Designing a nanobody against a four helix bundle protein

The target is a four helix bundle protein from Bdellovibrionales, and the sequence here may be one domain of it. Its site is mostly helical, formed by stretches near both ends of the chain, and mixes hydrophobic side chains with charged ones.

Target sequence: MNLEWEMSKFRTLDLAIEYYSLIERIKLPHHLREQIPRAASSVSLNLAEGNAKLSYLDKKRIYQIALGSFRESQTILKLGRVEDREVERVADHLGACLYKLTTFQVPNKQKSPSP

Starting nanobody: DVQLVESGGGLVQAGGSLRLSCAASGFTFSNFLMYWGRQAPGKGREWVSGISVRGDIAAYASSVKGRFTISRDNAKNTLYLQMNNLKPEDTALYYCVKDSLDLGSDKPNVSWEFYWGQGTQVTVSS

Predicted complex (target, then binder):
């Protein structure tokens, strides 16, 4: 559990950094180009903060902010009609990792006993 | 079939150095994040380090940061761990670990089904 969680945190942060690097190289209309760096970098910065020693409640809040920032960046890409296969692939991986990370630490132990 | 074969362990005096290698086969090595884990006697498995697919980003457990360096050679399908200034607390069975997430695939596999090698023993004497 603790070990897999450390690996999960690393993979998610690594993907967030890759996502930011890809976004820096894509073409967008001027006003969207100005907006997207804040949303995209916020994913990495909030993941790094949440990876620090915080209570499960604090971790969940911070990871939810990261997921929200990710979804904001996705909307900006849709507004810009970005069609880039590599961006889409990395985004799909990152989104799935973010979701997994946000749902693991919840007080959801009252749910069914199946893992 | 996925195979991870660790080597380079051994007996070393405190303050010494070792370099571990992990030969990987049966998968597209360059598509996967890789890790080193370890298990000390009487303890659970511990994450040691992780490295990005391109080898340009790495992270370390606080207990080894500054002393250990992870690296990879994608042309040789090999993962490395350079261990310097070894301490008796570093005594453990060291494992090469493969992530489930294939970054070359259109279908994410975010499961926590990591693949572990058989391990190589590192023993640090005082």
């Amino acid at each position: 559990m603790n070990l897999e969680w450390e690996m999960s945190k690393f993979r998610t942060l690594d993907l967030a950094i890759e996502y930011y690097s890809l976004i820096e190289r894509i073409k967008l209309p001027h006003h969207l180009r100005e907006q997207i760096p804040r949303a995209a970098s916020s994913v990495s910065l909030n993941l790094a903060e949440g990876n620090a020693k915080l209570s499960y409640l604090d971790k969940k809040r911070i990871y939810q902010i990261a997921l929200g920032s990710f979804r904001e960046s996705q909307t900006i890409l849709k507004l810009g009609r970005v069609e880039d296969r590599e961006v889409e692939r990395v985004a799909d991986h990152l989104g799935a990792c973010l979701y997994k990370l946000t749902t693991f630490q919840v007080p959801n132990k009252q749910k069914s006993p199946s893992p | 079939d996925v195979q991870l074969v660790e080597s380079g362990g051994g007996l070393v005096q405190a303050g010494g150095s070792l370099r571990l290698s992990c030969a990987a086969s049966g998968f597209t090595f360059s598509n996967f994040l890789m890790y080193w884990g370890r298990q000390a006697p009487g303890k659970g498995r511990e994450w040691v380090s992780g490295i990005s697919v391109r080898g340009d980003i790495a992270a370390y457990a606080s207990s080894v940061k500054g002393r250990f360096t992870i690296s990879r050679d994608n042309a040789k399908n090999t993962l490395y761990l350079q261990m310097n200034n070894l301490k008796p607390e570093d005594t453990a069975l060291y494992y090469c670990v493969k992530d489930s997430l294939d970054l070359g695939s259109d279908k994410p596999n975010v499961s926590w089904e990591f693949y572990w090698g058989q391990g190589t023993q590192v023993t640090v004497s005082s």

All structures and binding outcomes here are computed, not measured. Numbering is sequential along each chain, with no antibody scheme. Substitutions are always in the binder, and each variant is built on and compared with the current lead, initially the starting nanobody.

Binder Leu101, in CDR3, rests against target His93. How would you describe the impact of L101F on binding?

Prediction: Strongly negative, most likely. Phe101 touches target Arg11 and Cys97 as well as His93, but the rigid ring may fit this space less comfortably than leucine.

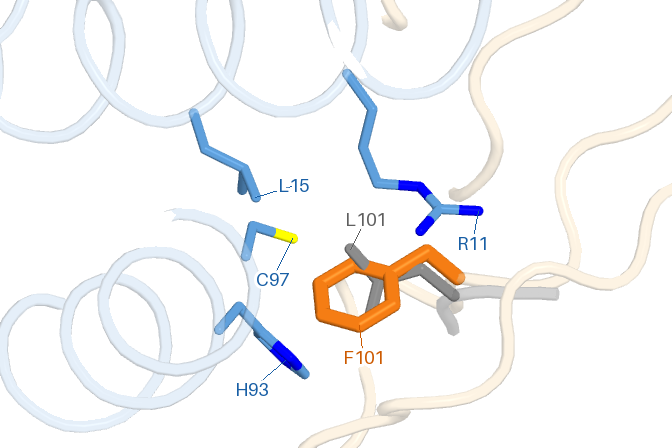
L101F near target Arg11, His93 and Cys97, with the old side chain gray, the new one orange and target residues blue. Only one of the repeated predictions is pictured each time, with dashes for its possible hydrogen bonds; the text counts only contacts that most of the models share.

Binder Leu33 contacts target Phe10, Arg11 and Asp14, while binder Tyr35 touches Phe10 and hydrogen-bonds to the target's Met7 backbone. Binder Arg54 pairs with target Glu18, and binder Asp106 with target Arg85 and Arg89. Which direction does binding move with L33R, Y35F, R54S and D106Y?

Prediction: Sharply downward. No reliable pose emerges. Losing the salt bridges and the tyrosine hydroxyl could both matter.

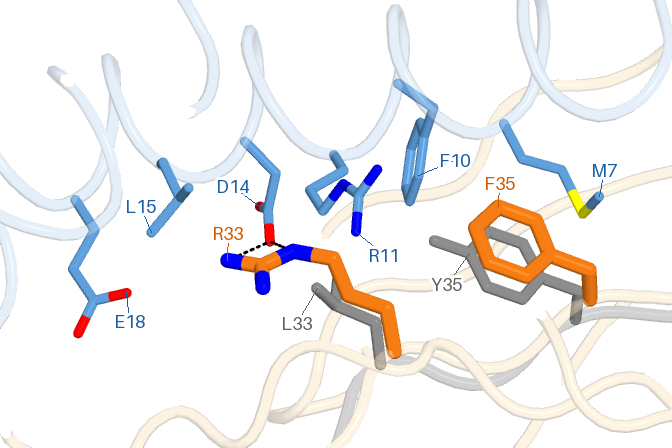
L33R and Y35F near target Met7, Phe10, Arg11 and Asp14.

Binder Ala59 lies on target Phe10, binder Gly104 grazes target Arg89, and binder Phe114 covers target Glu4 and Met7. Do A59I, G104E and F114Y, with Y35F beside Met7, tighten or loosen the modelled complex?

Prediction: They loosen it greatly. The binder's placement becomes uncertain, and no single substitution can be blamed.

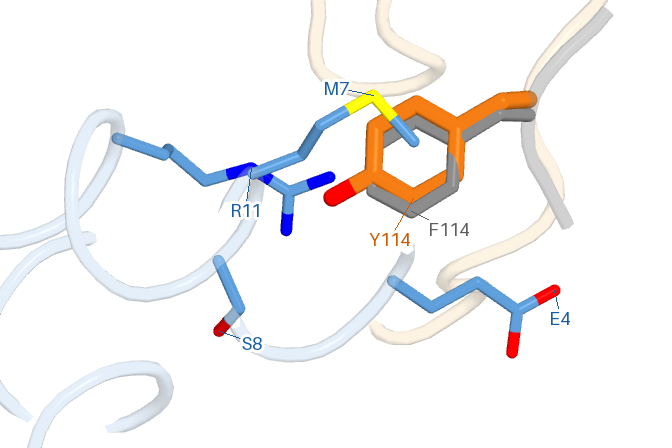
F114Y near target Glu4, Met7, Ser8 and Arg11.

Binder Gly50 and Lys107 skim target Phe10 and His93, respectively. Binder Pro108 meets target Asp92 and His93, and the binder's Ser111 backbone hydrogen-bonds to target Arg11. What is the impact of G50T, K107R, P108K and S111G?

Prediction: Negligible, most likely, so the current lead stays. Thr50 packs against Phe10, Lys108 forms a salt bridge with Asp92, and Gly111 keeps the backbone bond. Binder Tyr35 and Trp47 lose packing, perhaps cancelling those gains.

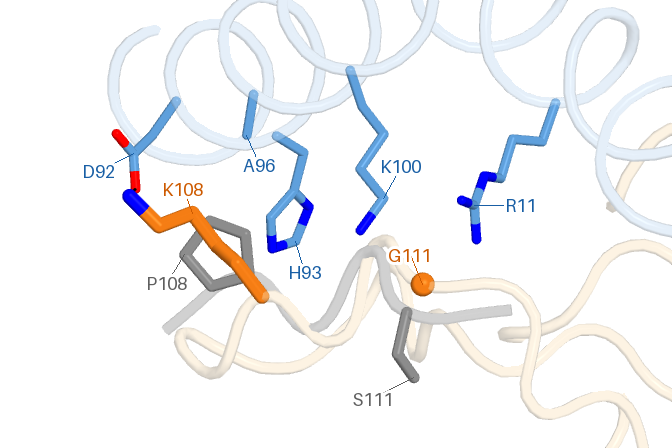
P108K and S111G near target Arg11, Asp92 and His93.

Binder Leu33 sits against target Asp14 and binder Val97 against target Met7. The binder's Ser105 makes a backbone hydrogen bond to target His93, and its Asn109 brushes target Arg11. Which way does binding move with L33E, V97M, S105V and N109E?

Prediction: Steeply downward. There is no dependable structure to inspect, though repulsion between Glu33 and Asp14 is one plausible contributor.

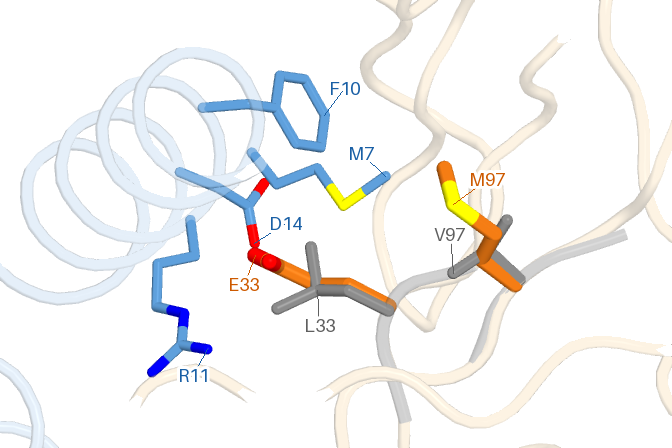
L33E and V97M laid onto the earlier pose, near target Met7, Phe10 and Asp14.

Return to binder Phe114, against target Glu4 and Met7. In the model, does F114L alone tighten or loosen the complex?

Prediction: It loosens it greatly. The pose is unresolved, so contacts cannot explain why. Simply staying hydrophobic appears insufficient here.

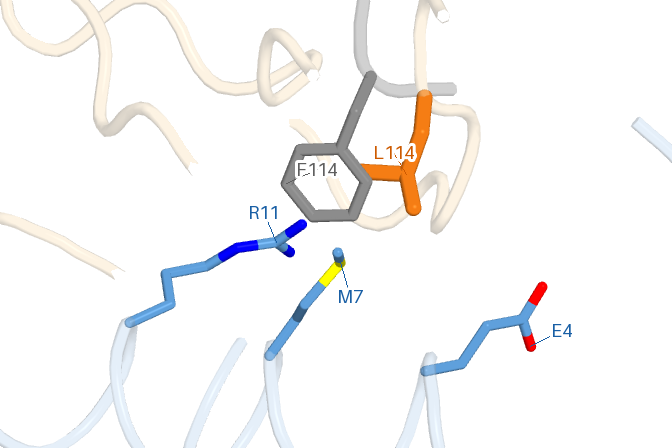
F114L near target Glu4, Met7 and Arg11.

Binder Leu103, in CDR3, leans on target Leu15 and His93. How would you describe the impact of L103V?

Prediction: Positive, most likely, and this becomes the current lead. Val103 exchanges that packing for a backbone hydrogen bond to target Arg89, and binder Trp112 gains a hydrogen bond to target Ser8. The shorter side chain may let the loop settle differently.

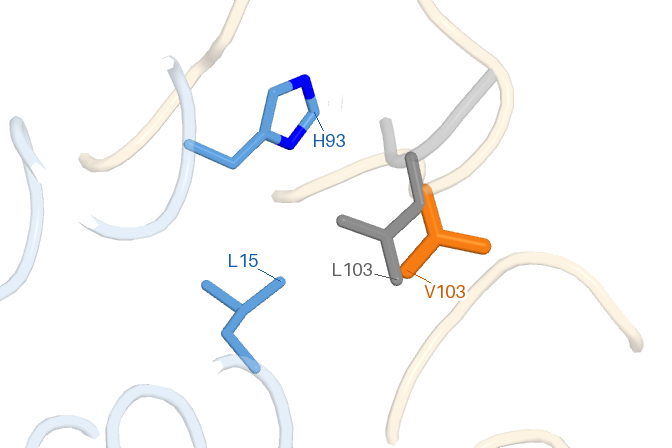
L103V near target Leu15 and His93.

Binder Tyr35 bonds to target Met7, binder Ile51 and Ala59 border target Phe10, and binder Asp106 now only grazes target Arg89. Which direction does binding move with Y35H, I51L, A59N and D106G?

Prediction: Downward. Leu51 and Asn59 keep similar contacts, but Gly106 has no stable partner, and His35 touches Met7 without the hydrogen bond or the Phe10 contact. Histidine may be too short to replace tyrosine.

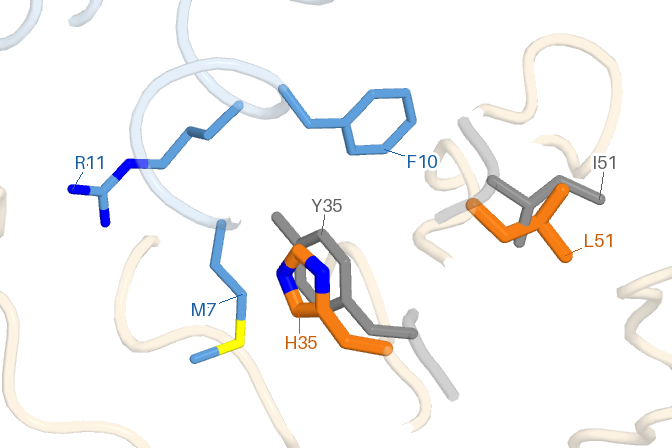
Y35H and I51L near target Met7, Phe10 and Arg11.

Binder Ile51, in CDR2, scarcely reaches target Phe10. Does I51K tighten or loosen the modelled complex?

Prediction: Neither appreciably, and it is not kept. Lys51 remains peripheral, which may explain the tolerance, even though binder Asp56 comes near the like-charged target Asp14.

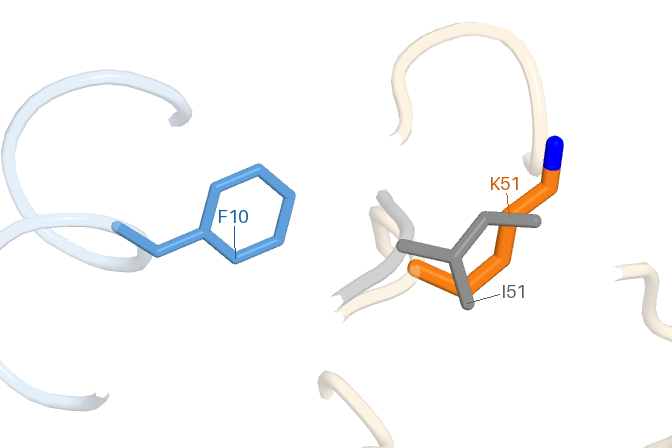
I51K near target Phe10.

Binder Ile51 and Ser52 lightly touch target Phe10. Binder Asp102 brushes target His93, the backbone partner of binder Ser105. What impact do you expect from I51L, S52T, D102P and S105Q?

Prediction: Strongly negative, most likely. No convincing pose appears. Proline might restrict the CDR3 backbone unfavorably, but its effect is not isolated.

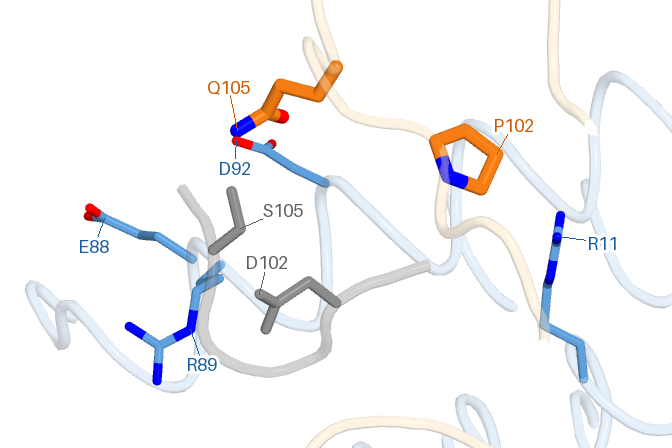
S105Q and D102P laid onto the earlier pose, near target Arg11, Arg89 and Asp92.

Take binder Ser105 alone, with its backbone bond to target His93. Which way does binding move with S105Y?

Prediction: Downward. Tyr105 keeps the bond, so the contacts leave the decline unexplained.

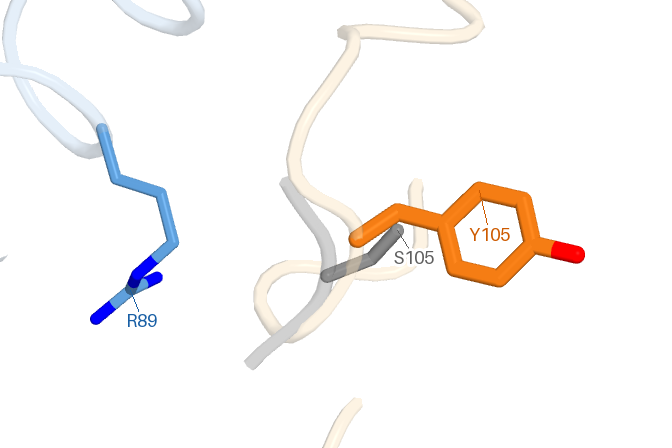
S105Y near target Arg89.

Binder Ala59, in CDR2, lies against target Phe10. In the model, does A59V tighten or loosen the complex?

Prediction: It loosens it. Val59 meets the same ring and gains no partner, suggesting that alanine already fills the available room.

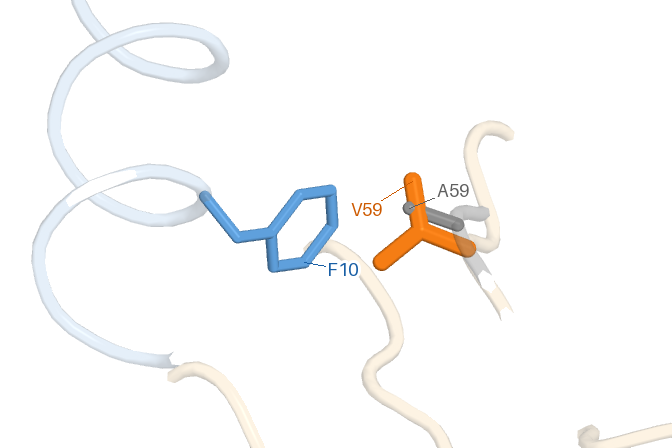
A59V near target Phe10.

Binder Tyr35 and Gly50 face the target's Met7 and Phe10 patch, while binder Gly104 and Ser105 face target Arg89 and His93. How would you describe the impact of Y35F, G50L, G104S and S105G?

Prediction: Negative, most likely. Leu50 reaches Phe10 and Gly105 retains its backbone bond, but Phe35 loses both Phe10 and the bond to Met7. Binder Val110 also switches its backbone bond from target Arg11 to Lys100. The missing tyrosine hydroxyl is a suspect, though never tested alone.

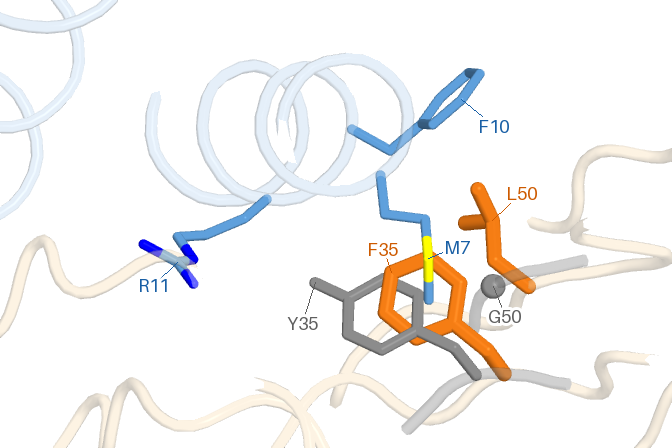
Y35F and G50L near target Met7, Phe10 and Arg11.

In the current lead, binder Leu33 of CDR1 touches target Phe10 and Asp14. Which direction does binding move with L33Y?

Prediction: Upward, and L33Y joins L103V in the current lead. Tyr33 packs against target Phe10, Arg11 and Asp14 and hydrogen-bonds to Asp14. A ring carrying a hydroxyl seems to suit this partly aromatic, partly charged patch, despite a few contacts lost elsewhere.

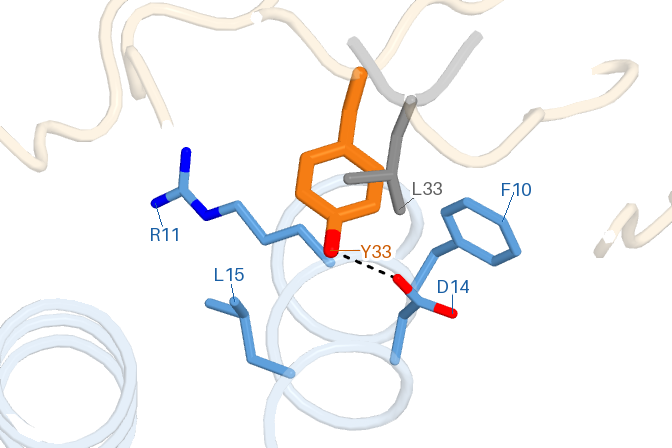
L33Y near target Phe10, Arg11 and Asp14.

Binder Asp56 has no lasting contact, and binder Ile57 touches target Phe10. Binder Pro108 now meets target His93 and Ala96, while binder Phe114 covers target Glu4 and Met7. Do D56N, I57S, P108T and F114N tighten or loosen the modelled complex?

Prediction: They tighten it, and all four enter the current lead. Asn56 stays free, Ser57 only skims the target, Thr108 keeps His93 and Asn114 keeps Met7. Binder Leu101 regains packing with target Arg11, and binder Val103 its backbone bond to target Arg89. Removing a negative charge near target Asp14 may help, but no substitution can claim the credit. Despite the F114L result, position 114 needs no ring in this setting.

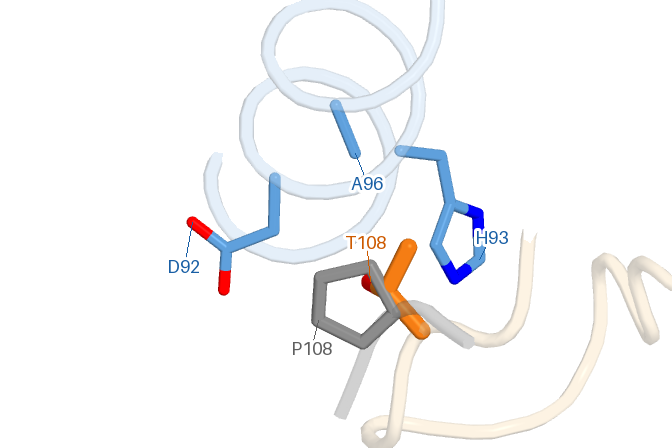
P108T near target Asp92, His93 and Ala96.

Binder Ser100, in CDR3, makes only glancing contact with target Arg11. What is the impact of S100T?

Prediction: Negligible, most likely, so serine stays. Thr100 is just as marginal, and its extra methyl apparently finds nothing to hold.

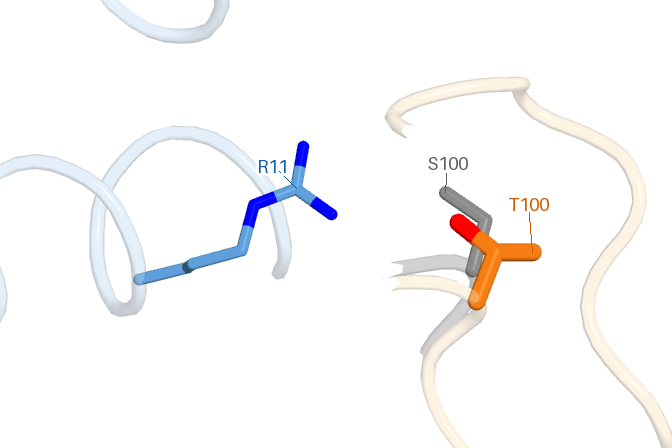
S100T near target Arg11.

Binder Asp102 and Gly104 graze target His93 and Arg89, respectively. The binder's Val103 backbone bonds to that arginine, and its Val110 rests on target Ala96. Which direction does binding move with D102S, V103P, G104D and V110L?

Prediction: Downward. Pro103 trades its bond for packing against His93, Asp104 finds no steady partner, and Leu110 moves to target Tyr99 and Lys100. New hydrogen bonds form elsewhere, but those from binder Tyr35 and Ser105 disappear, suggesting a shift to a less favorable seating.

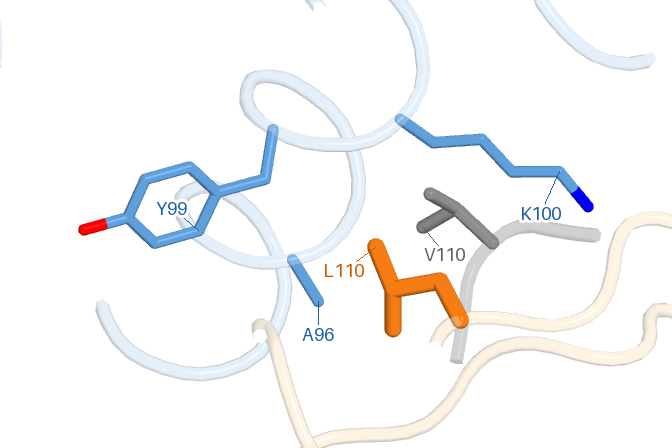
V110L near target Ala96, Tyr99 and Lys100, with the old binder laid onto the new pose.

The best design overall carries L33Y, D56N, I57S, L103V, P108T and F114N. It has a confidently modelled interface and is predicted to bind far better than the start.

Final nanobody: DVQLVESGGGLVQAGGSLRLSCAASGFTFSNFYMYWGRQAPGKGREWVSGISVRGNSAAYASSVKGRFTISRDNAKNTLYLQMNNLKPEDTALYYCVKDSLDVGSDKTNVSWENYWGQGTQVTVSS

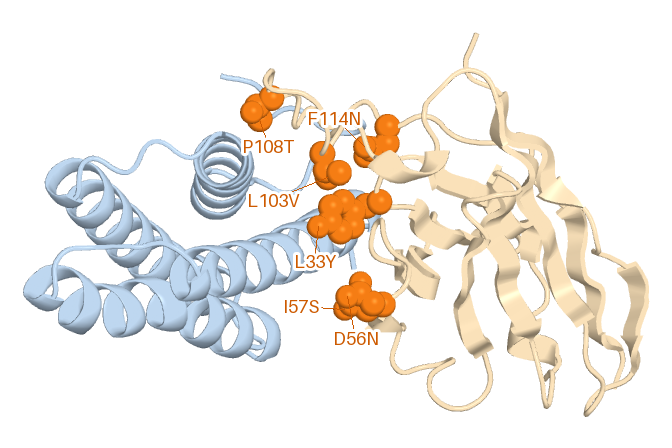
The whole final complex, with the target pale blue, the binder pale orange and side chains that differ from the start as orange spheres.

So what does this target want? On its first helix, the predictions favor binder tyrosines that both pack and hydrogen-bond, Tyr33 to target Asp14 and Tyr35 to the target's Met7 backbone, along with a small Ala59 against target Phe10. The binder's Arg54, Asp99 and Asp106 supply complementary charges for target Glu18, Arg11 and the Arg85 and Arg89 pair, respectively. Binder Trp47, Trp112 and Trp116 add packing, though they, like Asp99, are never varied.

Around target Arg89 and His93, the predictions favor a CDR3 with Leu101, a compact Val103 and Ser105, the latter two bonding through their backbones. The binder's polar Asn56, Ser57, Thr108 and Asn114 are supported only as a group. The predictions argue against phenylalanine at binder position 101, tyrosine at 105, valine at 59 and leucine at 114, and more tentatively against a charge at 33 or replacing Tyr35.